Q: The target is a bacterial enamine/imine deaminase: MRKIQVKDVPEPKGHYTPAIESGGLVFASGMLPVDLGTGAPIMGSFEEQLEVLFFNLGALLKSAGCTKDDVVKITAYISDIALWARFNAAYSAFFEGHKPARTVVPLGGKLHYGLDVEIEFVAERR

The starting binder is a nanobody: DVQLQASGGGSVQAGGSLRLSCVASQNLRSLGLVGWYRQVPGSQRERVALINVSTAEYAGSVEGRFTISRDNAKNSIYLQMNNLKPEDSAVYYCRAYKGYVYWGQGTQVTVSS

Here is the predicted structure of the unmutated complex.
């Protein structure tokens, strides 16, 4: 088992590891649209949240030695079902031709810090 | 409370290079994710490049031609633009985050064929 952290950013303050590699798979903790360098949540539009969220996803994948094409499972949490189409647009743009197994869960309430989206993933190390 | 001053735009022939600069009013070490966006009239601003302390990401249309960097000693964010094409003509904006999103003033880039 190997712990994975985004390079040169502070360790998380909570009781979790950003990602763990075990058995050839990478298991990522839920990622929020929080600036990795400052720890501050994004105080902007849903699209601004999505932009930072997918940047964070890409950064964690790179730290794991993976690309977006190595992602096998995505679980996404959105605060409101009304956001689904806007979420899907950004999601599709990030993954392009790659289609991970996917679950999207509308929560009916805000995530931590009052945010609207969170993603966890499983990726395959090659 | 973050001021960003962009500069370095201009006119250049296709195939040429330009380097954009953006000076922040605060220590860059207090800014996490920063980047460059561009806009042609009548369109939405589009992402060009983002960088945190160690990771850079680029729009597909500029990857391999543009390089984003940051220099904490100069409180500056740079965009090196090589092999410029007419489609790169736009107003370029730098952006930073600190609680809120902050934008710099635009700098015009014009690439003639």
């Amino acid at each position: 088992m190997r712990k994975i952290q985004v390079k040169d950013v502070p360790e998380p303050k909570g009781h979790y590891t950003p990602a763990i590699e075990s058995g050839g798979l990478v298991f990522a903790s839920g990622m929020l649209p929080v600036d990795l360098g400052t720890g501050a949540p994004i105080m902007g539009s849903f699209e601004e949240q999505l932009e930072v969220l997918f940047f964070n996803l890409g950064a964690l994948l790179k730290s794991a030695g993976c690309t977006k094409d190595d992602v096998v499972k995505i679980t996404a949490y959105i605060s409101d079902i009304a956001l689904w189409a806007r979420f899907n647009a950004a999601y599709s743009a990030f993954f392009e031709g790659h289609k991970p197994a996917r679950t999207v869960v509308p929560l009916g309430g805000k995530l931590h810090y009052g945010l609207d989206v969170e993603i966890e993933f499983v990726a395959e190390r090659r | 409370d973050v001021q960003l001053q962009a500069s370095g735009g201009g006119s250049v022939q296709a195939g040429g290079s330009l380097r954009l600069s953006c000076v922040a009013s605060q220590n860059l070490r207090s800014l996490g994710l920063v980047g460059w966006y561009r806009q042609v009239p009548g369109s939405q601003r589009e992402r060009v490049a983002l960088i945190n302390v160690s990771t850079a990401e680029y729009a597909g249309s500029v990857e391999g031609r543009f390089t984003i960097s940051r220099d904490n000693a100069k409180n500056s964010i740079y965009l090196q633009m090589n092999n410029l094409k007419p489609e790169d003509s736009a107003v370029y904006y730098c952006r930073a985050y600190k609680g809120y999103v902050y934008w710099g003033q635009g700098t015009q880039v014009t690439v003639s064929s």

Where do they meet?

A: The site spans the target's helical face from E48 to K62 and its loops at K7 to V9 and D35 to G44. The nanobody's L33, L50, N52, T55 and E57 surround the target's F55, while its Y37 and R95 engage the target's E51. Numbering is sequential along each chain. All structures and binding changes here are computed, not measured.

Q: Each round mutates the parent, the best nanobody so far. Is S54F, in CDR2, a gain, a loss or neutral?

A: A predicted loss. Serine hydrogen-bonds to the backbone of the target's K7. Phenylalanine gives that up to lie against the target's D8, V9, L36 and G37, and the binder's V53 loses D8. The ring may crowd this loop.

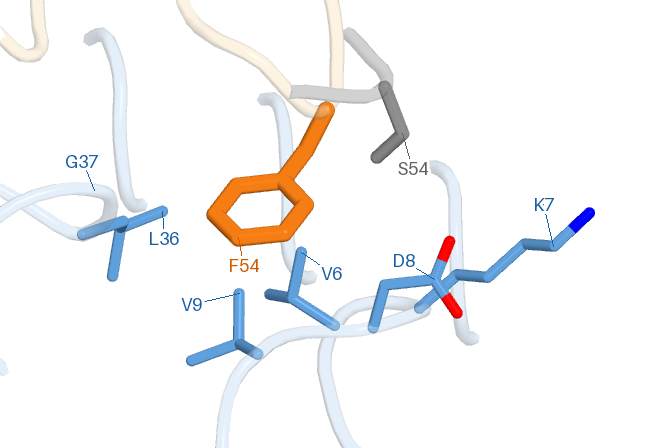
S54F beside target K7, D8, V9 and L36, with the old side chain gray, the new one orange and the target blue. Only one of the repeated predictions is pictured each time, with dashes for its possible hydrogen bonds; a bond that most other predictions lack is treated as absent in the text.

Q: Does S54E/E57Y, both in CDR2, retain, exceed or fall short of the parent's binding?

A: It falls far short in the prediction. No reliable pose emerges, so the new contacts are unknown. A glutamate near the target's D8 could be repelled, but that is conjecture.

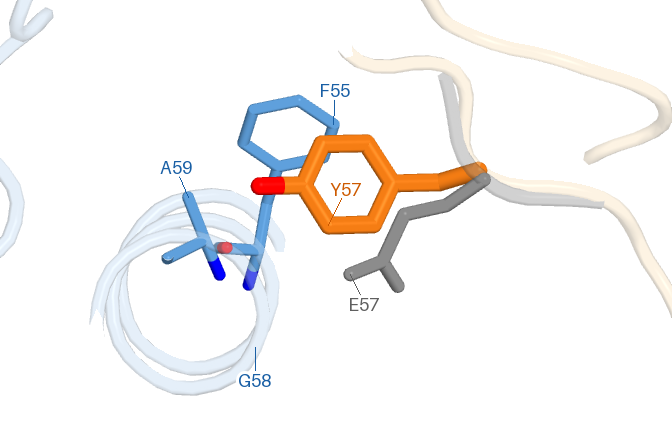
E57Y near target F55, G58 and A59, with the variant overlaid on the parent's pose.

Q: Is E57Y alone better, worse or a tie?

A: Worse, as modelled. Tyrosine rests on the target's F55 as glutamate did, and the binder's R47 and Y97 gain polar contacts with the target's E51, so the contacts don't explain the loss. The milder drop suggests S54E added harm of its own.

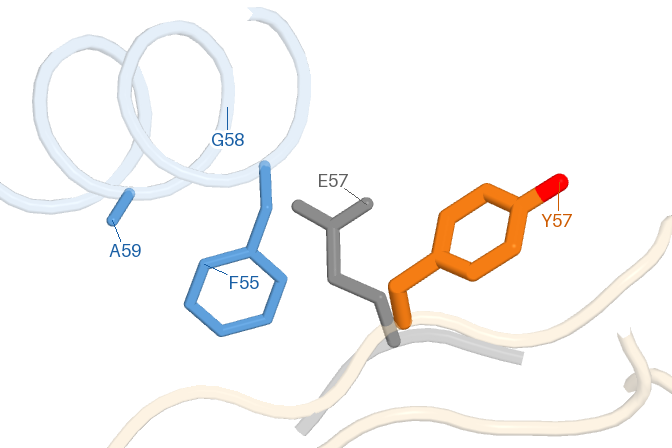
E57Y beside target F55, G58 and A59.

Q: Following S30D/I51Q/V53H, across CDR1 and CDR2, how does binding compare?

A: It is predicted to be worse. Binder positions 30 and 51 hardly reach the target either way, while histidine drops the contact V53 made with the target's D8. That may matter, though no mutation is isolated.

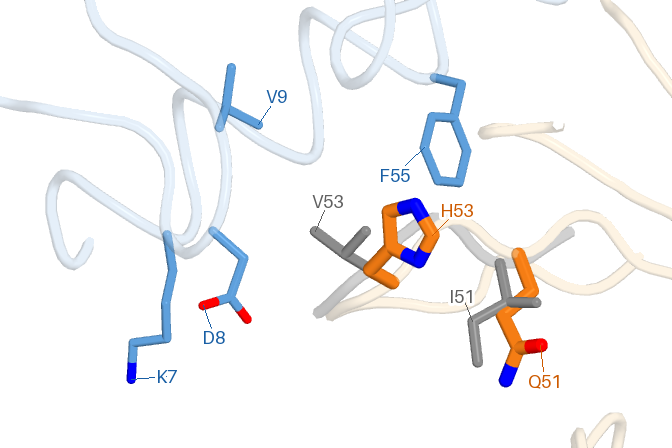
V53H and I51Q near target K7, D8, V9 and F55.

Q: Does S54G/E57Q improve binding?

A: Yes, by a large predicted margin, and it becomes the parent. Glycine gives up serine's contacts, but the binder's V53 moves from the target's D8 onto the hydrophobic V9 and L36, and its N52 gains a hydrogen bond to the target's D35. Glutamine stays on the target's F55 and also bonds to its backbone. Glycine may let CDR2 settle, and removing a negative charge may suit this acidic site; the credit can't be divided.

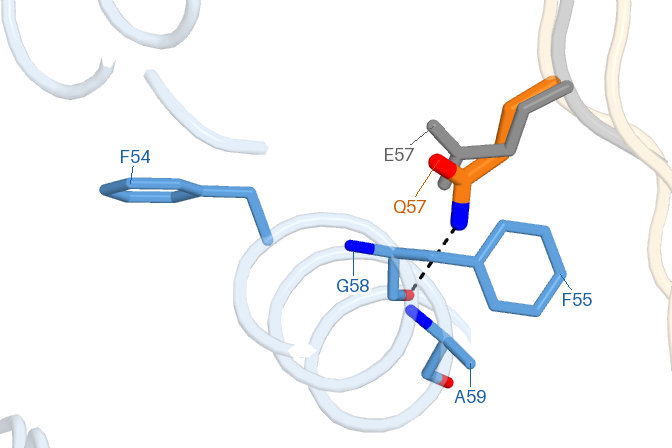
E57Q beside target F55, G58 and A59.

Q: Does L33V/R95K/Y97F, in CDR1 and CDR3, hold the target more firmly?

A: No, far less firmly in the model. The contacts with the target look unchanged: position 33 keeps D35 and F55, lysine keeps the salt bridge to E51, and position 97 keeps I42. They leave the loss unexplained, although valine and lysine both have less reach than the residues they replace.

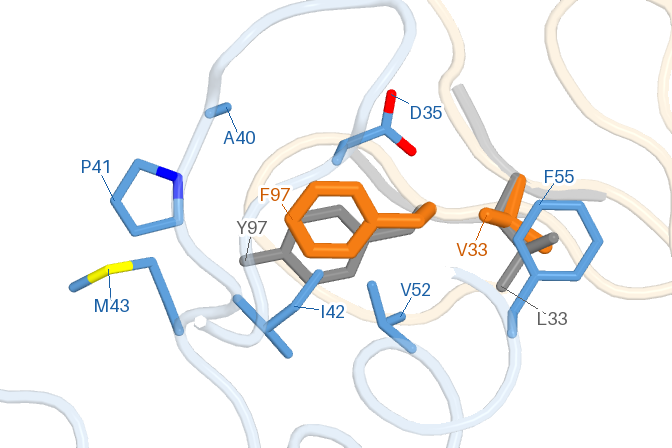
Y97F and L33V near target D35, I42, V52 and F55.

Q: How would you label N52W/R95H/Y97S, in CDR2 and CDR3?

A: A large predicted loss. Tryptophan spreads over the target's D8, V9, L36 and G37, but both hydrogen bonds to D35 go, and the binder's V53 loses V9 and L36. Histidine reduces the salt bridge with the target's E51 to a hydrogen bond, and serine only grazes I42. The big ring seems to displace existing contacts while CDR3 loses its grip.

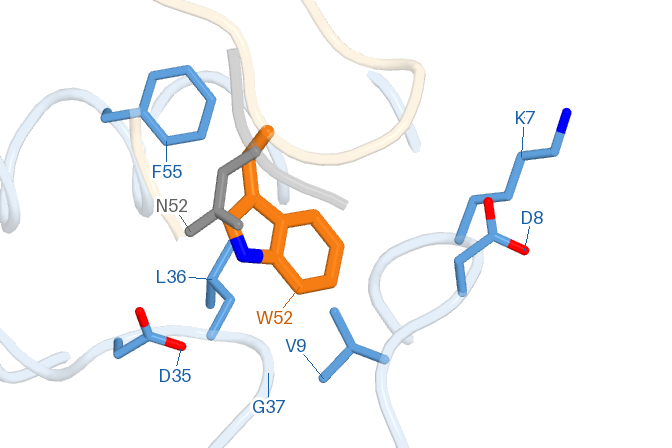
N52W among target D8, V9, D35, L36 and F55.

Q: Does Q57M match, exceed or trail the parent?

A: It roughly matches it in predicted binding, so the parent stays. Methionine trades the hydrogen bond to the target's F55 backbone for nonpolar contact with G58 and A59, while staying on F55. That bond appears replaceable.

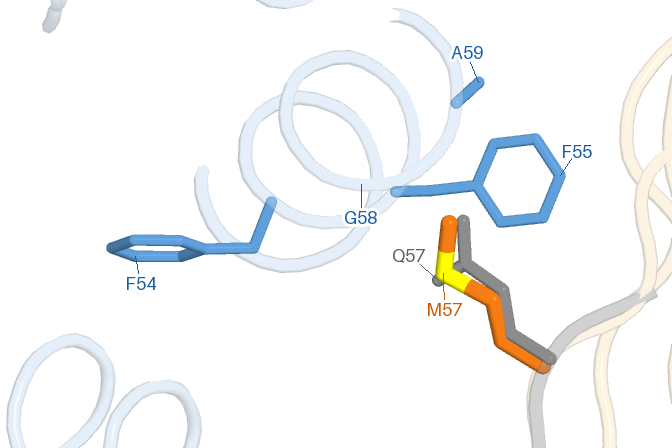
Q57M beside target F55, G58 and A59.

Q: Is T55N/Q57M, both in CDR2, better, worse or tied?

A: Worse, by prediction. Asparagine keeps threonine's contacts with the target's F55 and A59 and adds a bond to the K7 backbone, while methionine touches only F55. Since Q57M alone is neutral, T55N is the likely cause. Threonine's methyl group may suit this nonpolar patch better.

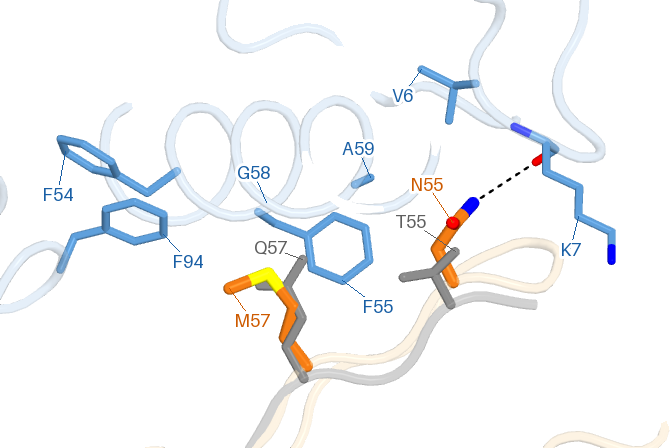
T55N and Q57M near target K7, F55, G58 and A59.

Q: After L33P/T55S/Y97F, touching all three CDRs, where does binding stand?

A: Far below the parent's, as computed. Proline lies against the target's V52 and F55, but it has no backbone NH, and the bond to D35 disappears. Serine keeps the target's A59 and loses F55, while phenylalanine stays on I42. Either lost contact could contribute.

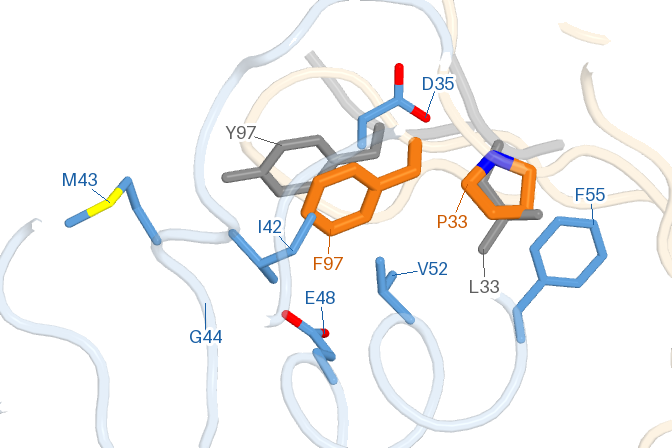
Y97F and L33P near target D35, I42, V52 and F55.

Q: Does G32S/N52S/V101K, again spanning the CDRs, help?

A: No, predicted binding is much worse. S32 adds hydrogen bonds to the target's D35 and G37, but the shorter S52 loses asparagine's bond to D35. Lysine only brushes the target's E48, where valine sat snugly, and the binder's V53 loses V9. The new bonds apparently can't offset these losses.

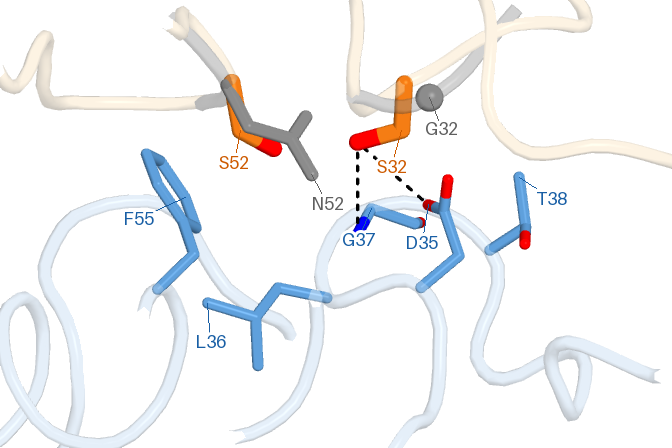
N52S and G32S near target D35, G37 and F55.

Q: Is the target held more firmly with R29K/L33N/L50N, in CDR1 and CDR2?

A: No, the model has it held far less firmly. Position 29 is peripheral. N33 keeps the backbone bond to the target's D35 but leaves F55, and N50 keeps F55 but leaves E51. Polar amides are probably poor substitutes for two leucines covering an aromatic ring.

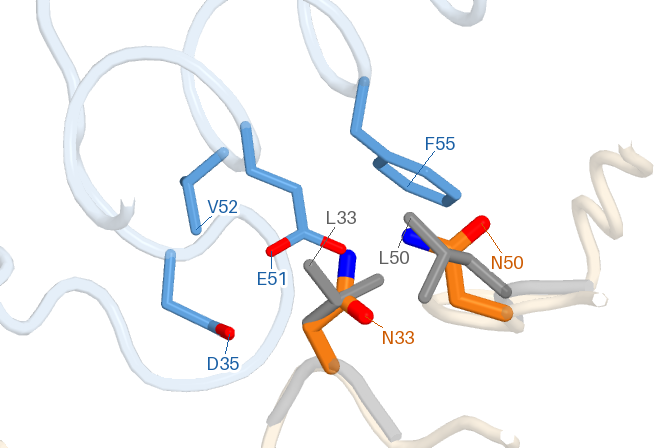
L33N and L50N near target D35, E51, V52 and F55.

Q: Gain, loss or neutral for Q57M/Y97F/V101G, in CDR2 and CDR3?

A: A predicted gain, and the new parent. F97 moves from the target's I42 onto E51 and V52, while glycine gives up most of valine's contact with E48. The binder's R95 switches its salt bridge from the target's E51 to E48, its Y100 gains G44, and its A56 backbone bonds to K62. Methionine covers the target's F55 and G58.

Q57M alone is neutral, and Y97F stayed on I42 in two losing combinations, so glycine may give CDR3 room to shift. Neither CDR3 mutation is tested alone.

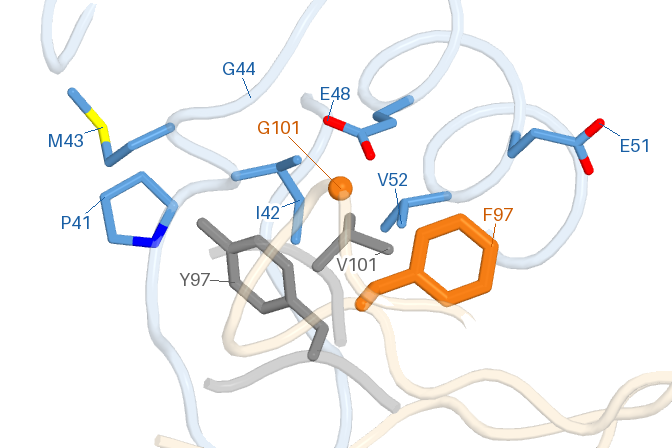
Y97F and V101G near target I42, E48, E51 and V52.

Q: Does V53P, in CDR2, keep up with the parent, surpass it or fall short?

A: It is predicted to fall short. Valine touches the target's V9 and L36, whereas proline reaches only G37. Lost hydrophobic contact is a likely reason, and proline may also constrain the loop.

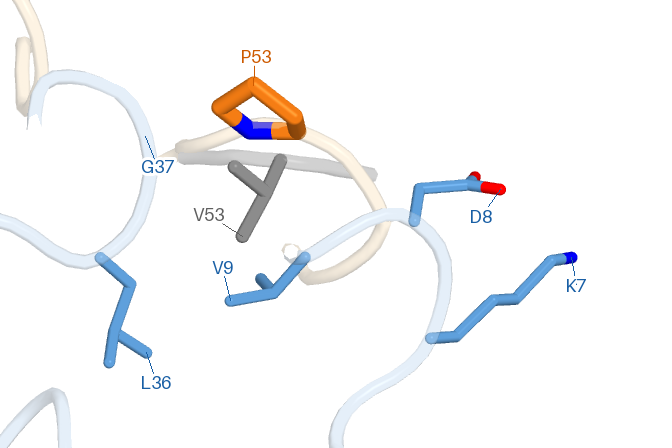
V53P beside target V9, L36 and G37.

Q: Better, worse or a tie for I51F/R95Y, in CDR2 and CDR3?

A: Far worse in the prediction, with no dependable pose. Tyrosine cannot make arginine's salt bridge to the target's E48. The binder's I51 scarcely meets the target, so a ring there might disturb the nanobody itself. Both explanations are tentative.

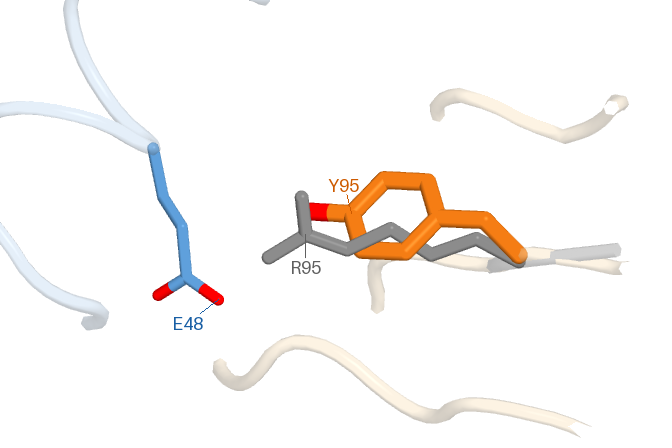
R95Y near target E48, with the variant overlaid on the parent's pose.

Q: With L33F/F97W, in CDR1 and CDR3, how does binding compare?

A: It is expected to be weaker. F33 keeps leucine's contacts, and nearby residues add bonds to the target's D35 and L36. Tryptophan, however, leaves the target's E51 and V52 for I42. It may be too large for phenylalanine's spot, though L33F could share the blame.

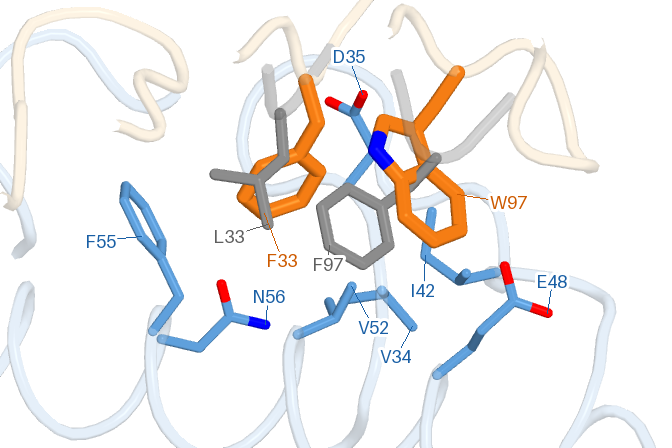
L33F and F97W near target D35, I42, V52 and F55.

Q: Does A56V/Y100N, in CDR2 and CDR3, improve binding?

A: No, it is predicted to be roughly neutral, and the parent stays. Valine loses the backbone bond to the target's K62, asparagine only skims M43 and G44 where tyrosine lay against them, and the binder's M57 loses G58. These edge contacts seem to contribute little.

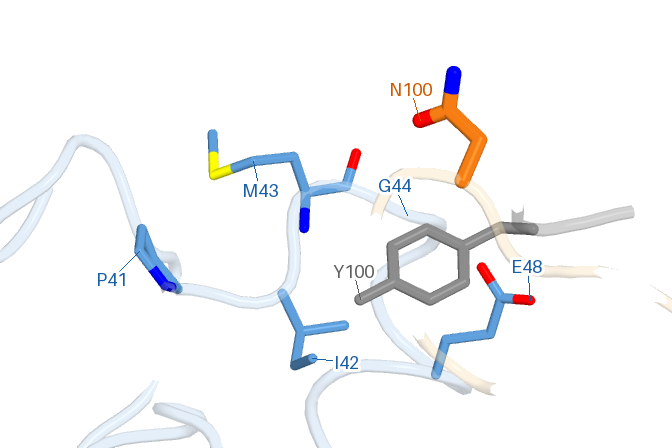
Y100N beside target M43, G44 and E48.

Q: Does V53L, in CDR2, give a firmer hold?

A: Yes, firmer as modelled, and it is carried forward. Leucine keeps the target's V9 and exchanges L36 for D8 and G37, while the binder's G54 gains a backbone bond to D8. The longer hydrophobic side chain probably fits better between the two target loops.

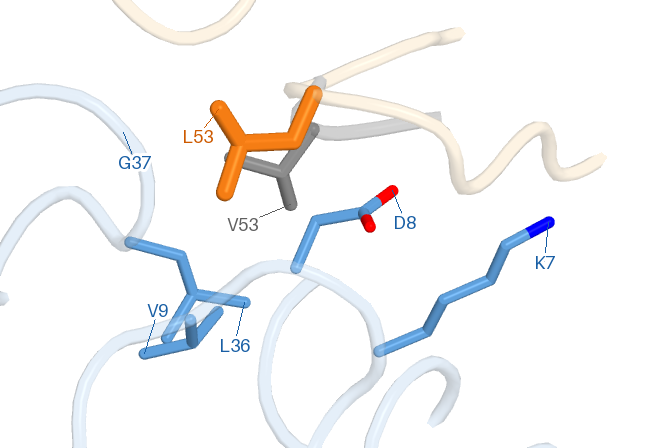
V53L among target D8, V9, L36 and G37.

Q: Which design is best overall?

A: The one carrying V53L/S54G/E57M/Y97F/V101G, predicted to bind far better than the start, with a confidently modelled interface: DVQLQASGGGSVQAGGSLRLSCVASQNLRSLGLVGWYRQVPGSQRERVALINLGTAMYAGSVEGRFTISRDNAKNSIYLQMNNLKPEDSAVYYCRAFKGYGYWGQGTQVTVSS

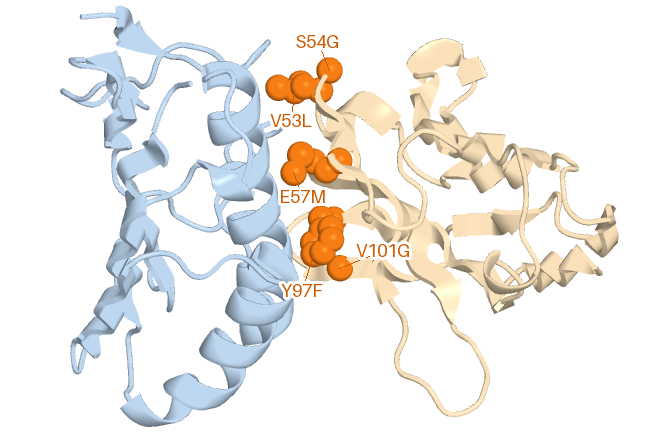
The final complex, with the target pale blue, the nanobody pale orange and the side chains that differ from the start as orange spheres.

Q: What does this target want from a binder?

A: The predictions favor a largely nonpolar cover over the target's F55, from the binder's L33, L50 and T55, with methionine or glutamine at 57. Around it, the binder's N52 and L33 backbone hydrogen-bond to the target's D35, and its Y37, R47 and R95 answer the acidic E51 and E48.

They also favor leucine at binder position 53 against the target's V9, glycine at 54, and phenylalanine at 97 against the target's V52, together with glycine at 101. Binder positions 56 and 100 look tolerant.

They disfavor proline at 53, phenylalanine at 54, asparagine at 55 and tyrosine at 57. Replacing L33, L50, N52 or R95 always accompanied a predicted loss, though only in combinations. Extra contacts alone are a poor guide, since several variants gain them and still lose predicted binding.